# Changing a nanobody against a Bacteroidota acyl carrier protein

This site on a Bacteroidota acyl carrier protein posed a mixed chemical problem. Its largely helical surface placed methionines and leucines beside serine, histidine and lysines, so a nanobody had to cover greasy side chains without stranding polar groups away from water. All structures and binding outcomes here were computed, not measured.

Target sequence: METTEIKEKISEALVSVLGHSNFETNDELTAQDVDGWDSLSHMMIITKIEEQFDIKFKLRDLNKLKNLGSLVSVIQGKI

Starting nanobody: QVQLVESGGGLVQAGGSLRLSCAASGSVSGIDTTGWYRQAPGKERELVAAISLKGDSAYYADSVKGRFTISRDNAKNTVYLQMNSLKPEDTAVYYCAAIYSPFLPWYWGQGTQVTVSS

Folding the sequences together gives this model.
């Protein structure tokens, strides 16, 4: 799956949980850059991503997530 | 740095109730959200409920809405999952998880078994 397609699916998950699309999908994007992305919505976003890609993050995977770029990289390794 | 210990699991008849506890110790002042996950035999782990410790917000999976209630006691650093109207499909190991903020490390407990007999 291409990086662009992975980012599009992540964006869909963000919109689904947060209710807006006011963010840019650059690799350095973090939760601080996106309104409503807090610790509670983060758990919901991770669950939505797992559903969209039919994957499950392990503890080691979750601890690697630092920004959108690392999220893309972890997803690529699991699909 | 944070230890989570689940308790309150057991064997219960369908239609019954259990209350799970997730007690946190260690560097607990920074925890922002605590969630309950469950994993049934042969199935993947799923998020059941989560509670924001700052904003009084809670999330419930559709499968448990109206039956489960998540709550907190900040004085005891404990999050509860009250499970009512239990069904056999609720049988699983229940884990609590805690995070300080998005993209910081997650902390997990060891799990507590819930078995609902028909």
């Amino acid at each position: 799956m291409e990086t662009t397609e992975i980012k599009e699916k992540i964006s869909e998950a963000l919109v689904s949980v947060l209710g807006h699309s006011n963010f840019e999908t650059n690799d350095e994007l973090t939760a601080q850059d996106v309104d409503g992305w807090d610790s509670l919505s983060h758990m919901m976003i991770i669950t939505k991503i797992e559903e969209q890609f039919d994957i499950k993050f392990k503890l080691r995977d979750l601890n690697k997530l630092k920004n959108l770029g690392s999220l893309v990289s972890v997803i690529q390794g699991k699909i | 740095q944070v230890q989570l210990v689940e308790s309150g699991g057991g064997l219960v008849q369908a239609g019954g109730s259990l209350r799970l506890s997730c007690a946190a110790s260690g560097s607990v002042s920074g925890i922002d959200t605590t969630g309950w996950y469950r994993q049934a035999p042969g199935k993947e782990r799923e998020l059941v409920a989560a509670i924001s410790l700052k904003g009084d917000s809670a999330y419930y999976a559709d499968s448990v809405k109206g039956r489960f209630t998540i709550s907190r006691d900040n004085a005891k650093n404990t999050v509860y999952l009250q499970m009512n109207s239990l069904k056999p499909e609720d049988t699983a190991v229940y884990y609590c998880a805690a995070i300080y903020s998005p993209f910081l490390p997650w902390y997990w407990g060891q799990g507590t078994q819930v078995t609902v007999s028909s």

Numbering runs sequentially along each chain, and residues belong to the nanobody unless labelled as the target's. Each mutant was compared with its parent sequence, the best design up to that point.

## T34V

T34 in CDR1 only grazed target M43. With valine there, predicted binding was essentially unchanged, and the parent sequence stayed. V34 made the same marginal contact, although T33 lost its hydrogen bond to target S39.

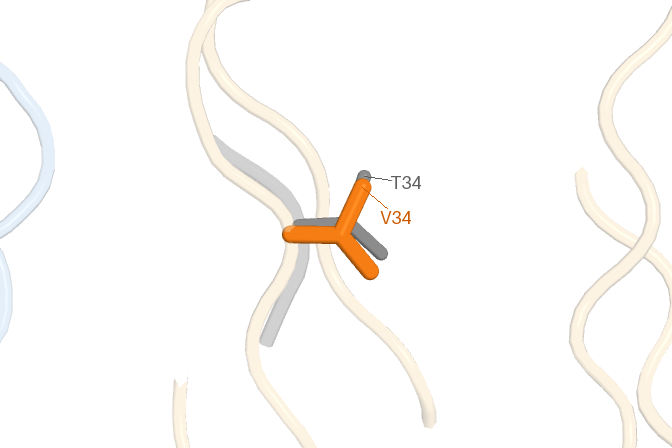
T34V, with the old side chain gray and the new one orange; target residues, blue in close-ups, are too distant to appear here. The close-ups each come from a single predicted structure, whose polar contacts are dashed; the text goes by what most predictions agree on, which may be fewer bonds.

## Y59S

Y59 in CDR2 rested against target M44. Computed binding went down with serine, so tyrosine was kept. S59 still reached that methionine, but probably covered it less well than a ring did.

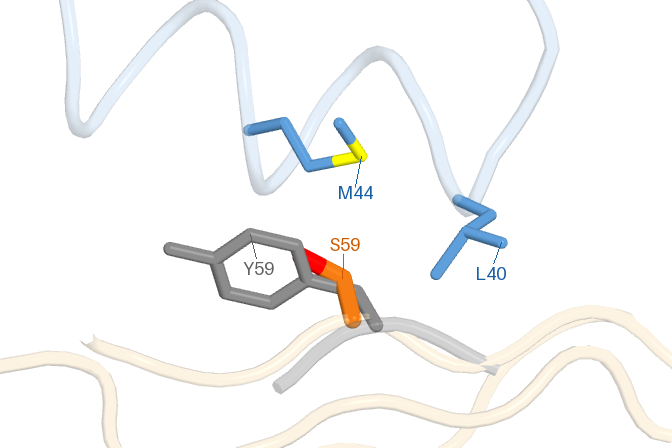
Y59S beside target L40 and M44.

## T33F

T33 in CDR1 sat against target S39, L40 and M43, hydrogen bonding to the serine and to the leucine's backbone. Phenylalanine was predicted to destabilize the complex severely and was dropped. No reliable binding arrangement emerged; a bulky ring without a hydroxyl plausibly fitted this polar spot poorly.

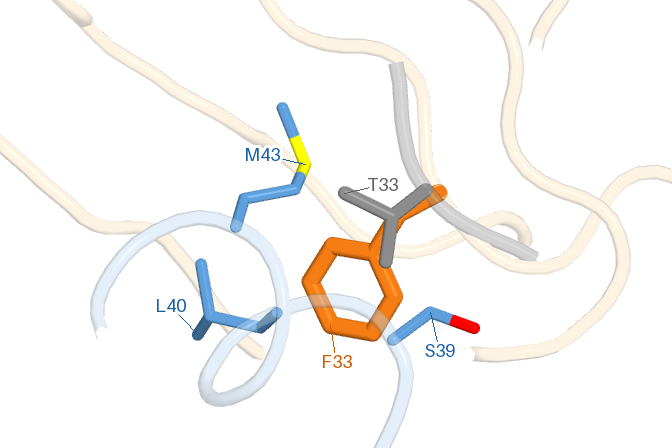
T33F with target S39, L40 and M43.

## T33S + I99V + P105D

T33 bonded to target S39 and L40. In CDR3, I99 lay against target S39, H42 and M43, while P105 brushed target N63. Predicted binding was improved, and this mutant became the parent sequence.

S33 kept the hydrogen bonds and added one from its backbone to target S39. V99 lost target H42, but L104 settled against target S39 and H42, and P102 shifted toward target Q32. D105 formed a salt bridge with target K66. Smaller side chains and charge pairing may both have helped, but no change was tested alone.

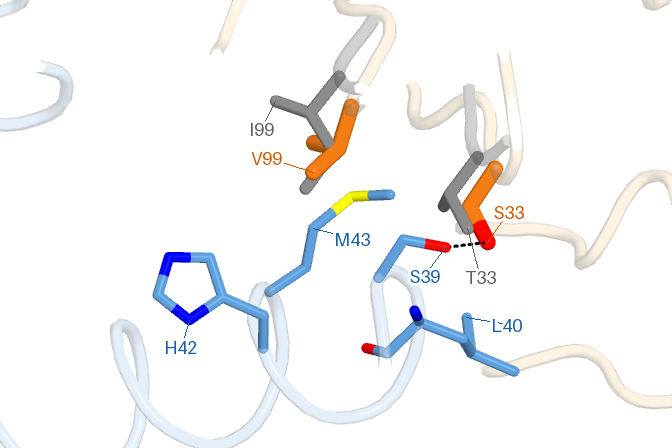
T33S and I99V with target S39, L40, H42 and M43.

## W106Y

W106 in CDR3 contacted target H42, M43, L62 and N63, with a hydrogen bond to the histidine and another from its backbone to the asparagine. The modelled interaction got stronger with tyrosine, which was carried forward.

Y106 retained the backbone bond and the packing against target H42, M43 and L62. The histidine bond disappeared, as did R45's links to target E50 and F57. The contacts alone did not explain the gain, though a smaller ring may have fitted more comfortably.

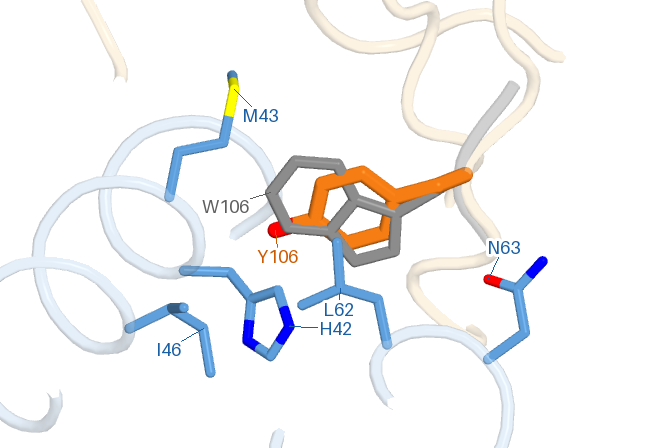
W106Y among target H42, M43, I46, L62 and N63.

## V99T + F103N + L104S

Within CDR3, V99 touched target S39 and M43, F103 skimmed target Q32, and L104 leaned on target S39 and H42. Together the changes were predicted to be strongly deleterious, and none was kept.

T99 and N103 made only glancing contacts, S104 had no lasting partner, and A50 lost target M43. Reduced hydrophobic packing was the likely cause, although the blame could not be divided.

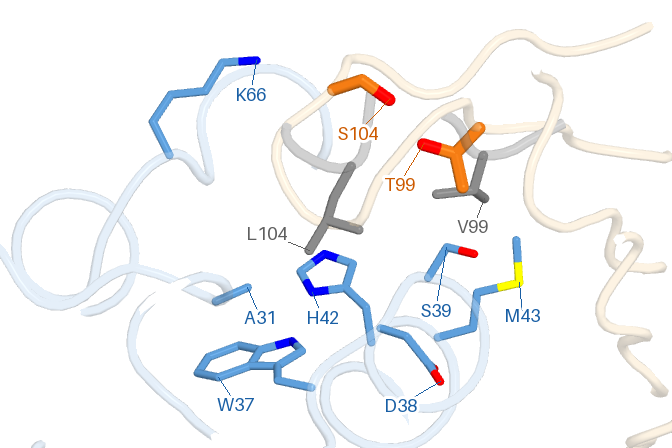
L104S and V99T near target S39, H42 and M43.

## Y106R

Y106 lay against target H42, M43 and L62, its backbone bonded to target N63. Computed binding went down sharply with arginine, leaving the parent sequence in place. The mutant could not be positioned with confidence. A flexible, charged chain presumably suited this largely nonpolar patch poorly.

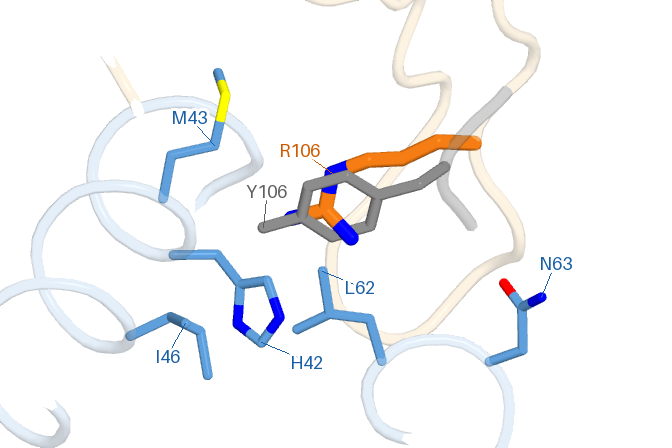
Y106R with target H42, M43, I46, L62 and N63.

## Y106L

Leucine replaced the same tyrosine over target H42, M43 and L62. Predicted binding was greatly reduced, so Y106 stayed. L106 kept target L62 and the backbone bond but lost the histidine and methionine, while R45 regained a salt bridge to target E50. Hydrophobicity without the ring's reach seemed insufficient.

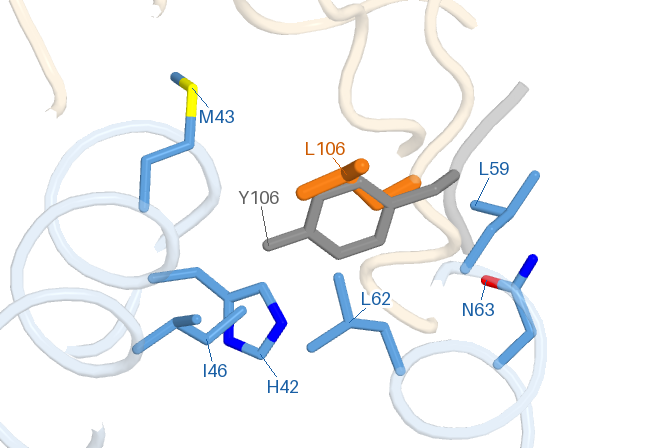
Y106L with target H42, M43, I46, L59, L62 and N63.

## Y59H

Histidine took the place of Y59 against target M44. This change was predicted to be roughly neutral and was not adopted. H59 preserved the contact, suggesting that another flat ring could do tyrosine's job.

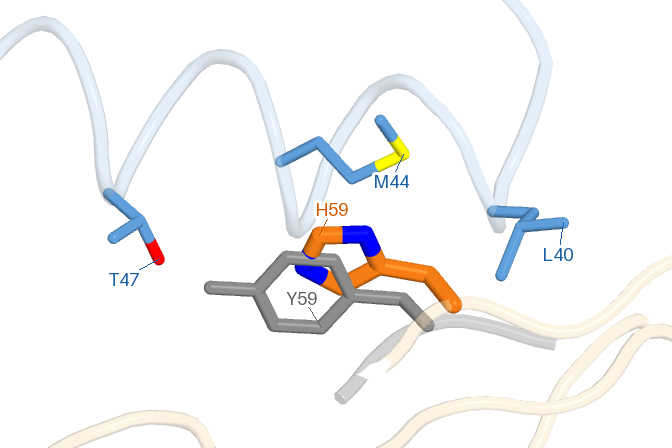
Y59H near target L40, M44 and T47.

## Y59G

Glycine removed the Y59 side chain that covered target M44. The modelled interaction got much weaker, and the change was discarded. G59 scarcely reached target L40 and M44. Lost packing probably mattered, perhaps along with added backbone flexibility.

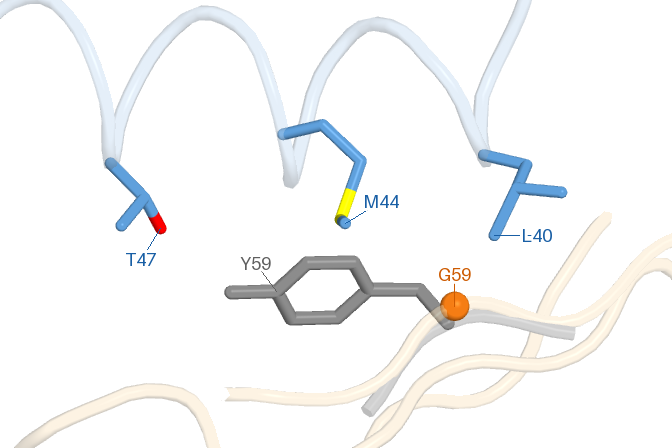
Y59G near target L40, M44 and T47.

## T34W + S57A + Y106D

T34 and CDR2's S57 lightly touched target M43 and L40, respectively, while Y106 covered target H42, M43 and L62. The combination was predicted to destabilize the complex greatly and was set aside.

W34 and A57 remained peripheral, D106 held no persistent contact, and S33 lost its bond to target L40. Trading the ring for a short carboxylate was the likeliest cause, though it was not isolated.

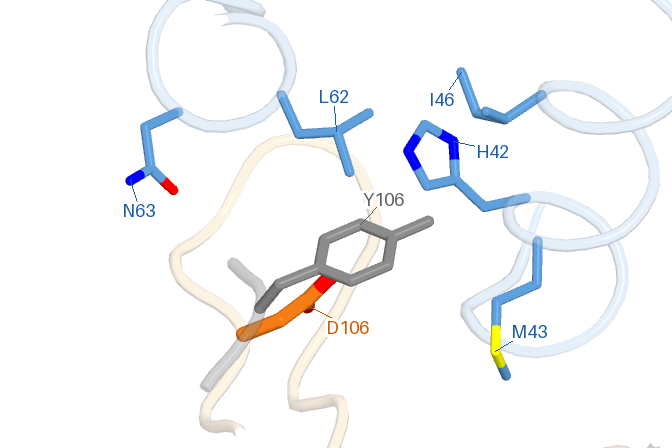
Y106D with target H42, M43, I46, L62 and N63.

## T34L + Y59L + Y106H

In the parent sequence, T34 grazed target M43, Y59 met target M44, and Y106 spanned target H42, M43 and L62. Computed binding went far down, and all three changes were dropped. With no trustworthy arrangement of the complex, contacts could not identify the cause.

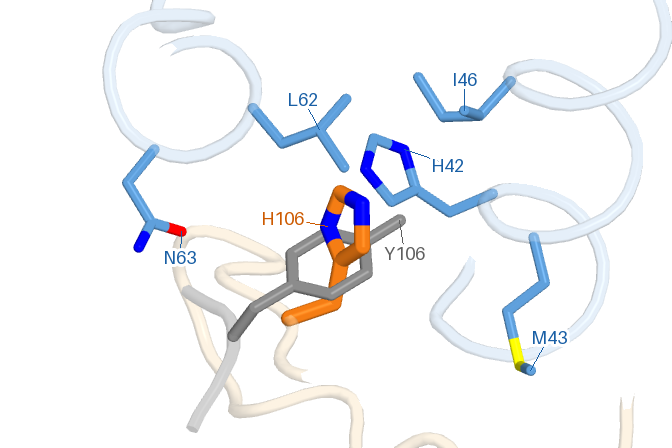
Y106H with target H42, M43, I46, L62 and N63.

## S33Y + S52L + S57E

S33 hydrogen bonded to target S39 and the backbone of target L40, a residue that S52 and S57 in CDR2 just brushed. Predicted binding was heavily reduced, so the serines remained. The mutant's placement was uncertain. Crowding at position 33 would agree with T33F, but the other changes could have contributed.

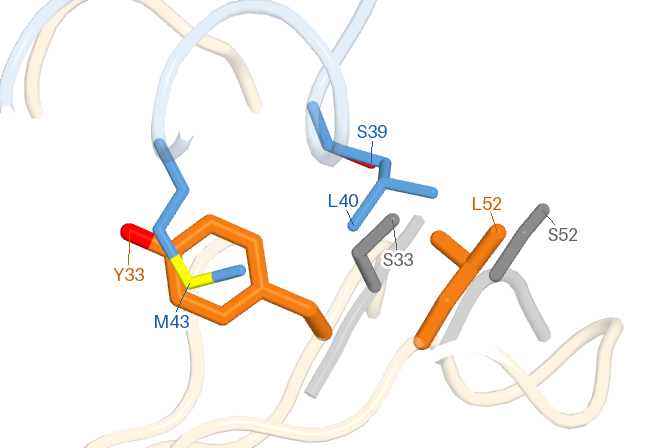
S33Y and S52L beside target S39, L40 and M43.

## D32G

D32 in CDR1 touched target S39 and hydrogen bonded to it. Glycine was predicted to be beneficial and entered the parent sequence.

G32 bonded to target S39 through its backbone, while S33 gained a bond to that serine's backbone and packing against target L40. Removing the side chain may have let the loop sit closer.

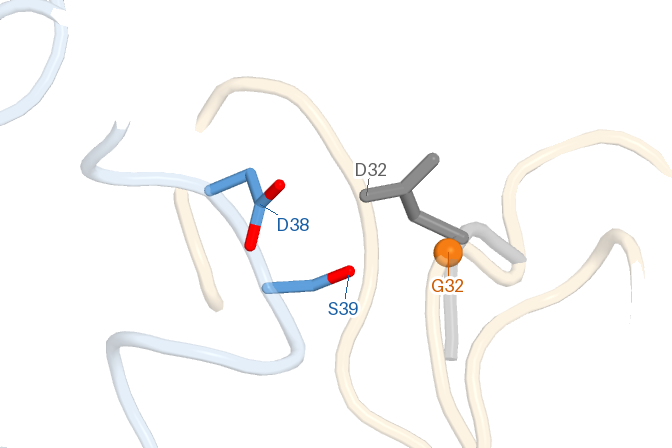
D32G beside target D38 and S39.

## Y59L

Y59, the partner of target M44, was changed to leucine on its own. The modelled interaction got weaker, and tyrosine was retained. L59 contacted both target L40 and M44, so lost contact was no explanation. Methionine often associates favorably with aromatic rings, which would fit histidine being tolerated where serine, glycine and leucine were not.

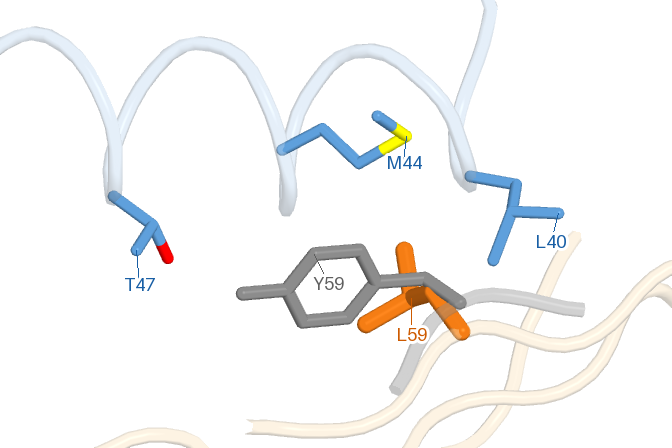
Y59L near target L40, M44 and T47.

## L104Q

L104 rested on target S39 and H42. Glutamine was predicted to be highly deleterious and was not kept. Q104 found no stable partner, and G32 and S33 lost backbone-mediated bonds to target S39, although R45 and P102 gained contacts elsewhere. Leucine may have helped seat both CDR3 and CDR1 around that serine.

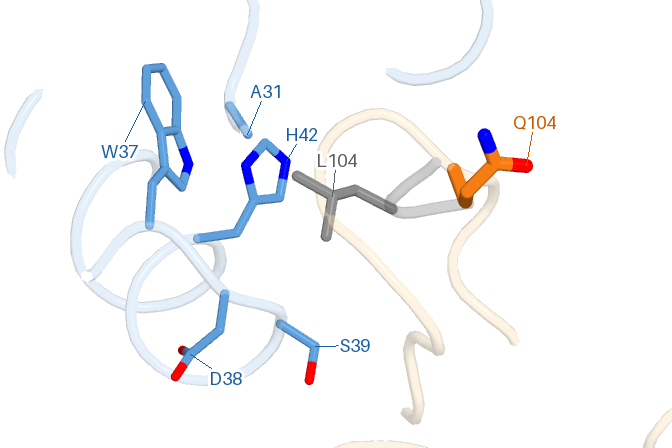
L104Q with target A31, W37, D38, S39 and H42.

## The resulting design and what the predictions favored

The best design carried D32G + T33S + I99V + P105D + W106Y. Its predicted binding was greatly improved over the start, and its interface was modelled with confidence.

Final sequence: QVQLVESGGGLVQAGGSLRLSCAASGSVSGIGSTGWYRQAPGKERELVAAISLKGDSAYYADSVKGRFTISRDNAKNTVYLQMNSLKPEDTAVYYCAAVYSPFLDYYWGQGTQVTVSS

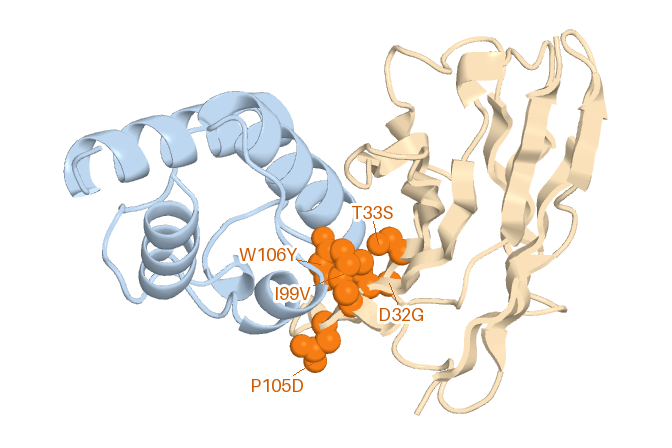
The final complex, with the target pale blue, the nanobody pale orange and side chains differing from the start as orange spheres.

Around target S39 and L40, the predictions favored small residues and backbone hydrogen bonds, supplied by G32 and S33. Beside them, they favored nonpolar packing, with L104 against target S39 and H42. Rings did best at two positions: tyrosine at 106 against target H42 and L62, and tyrosine or histidine at 59 against target M44.

V99 on target M43 and D105 paired with target K66 also belonged to the favored design, though they were introduced only as part of a group. Unchanged residues completed the surface: Y37, L47 and A50 met target M43, R45 and W108 met target L59, and E44 met target K56.

The predictions argued against bulky aromatics at 33, polar replacements at 104, charged residues or leucine at 106, and giving up the ring at 59.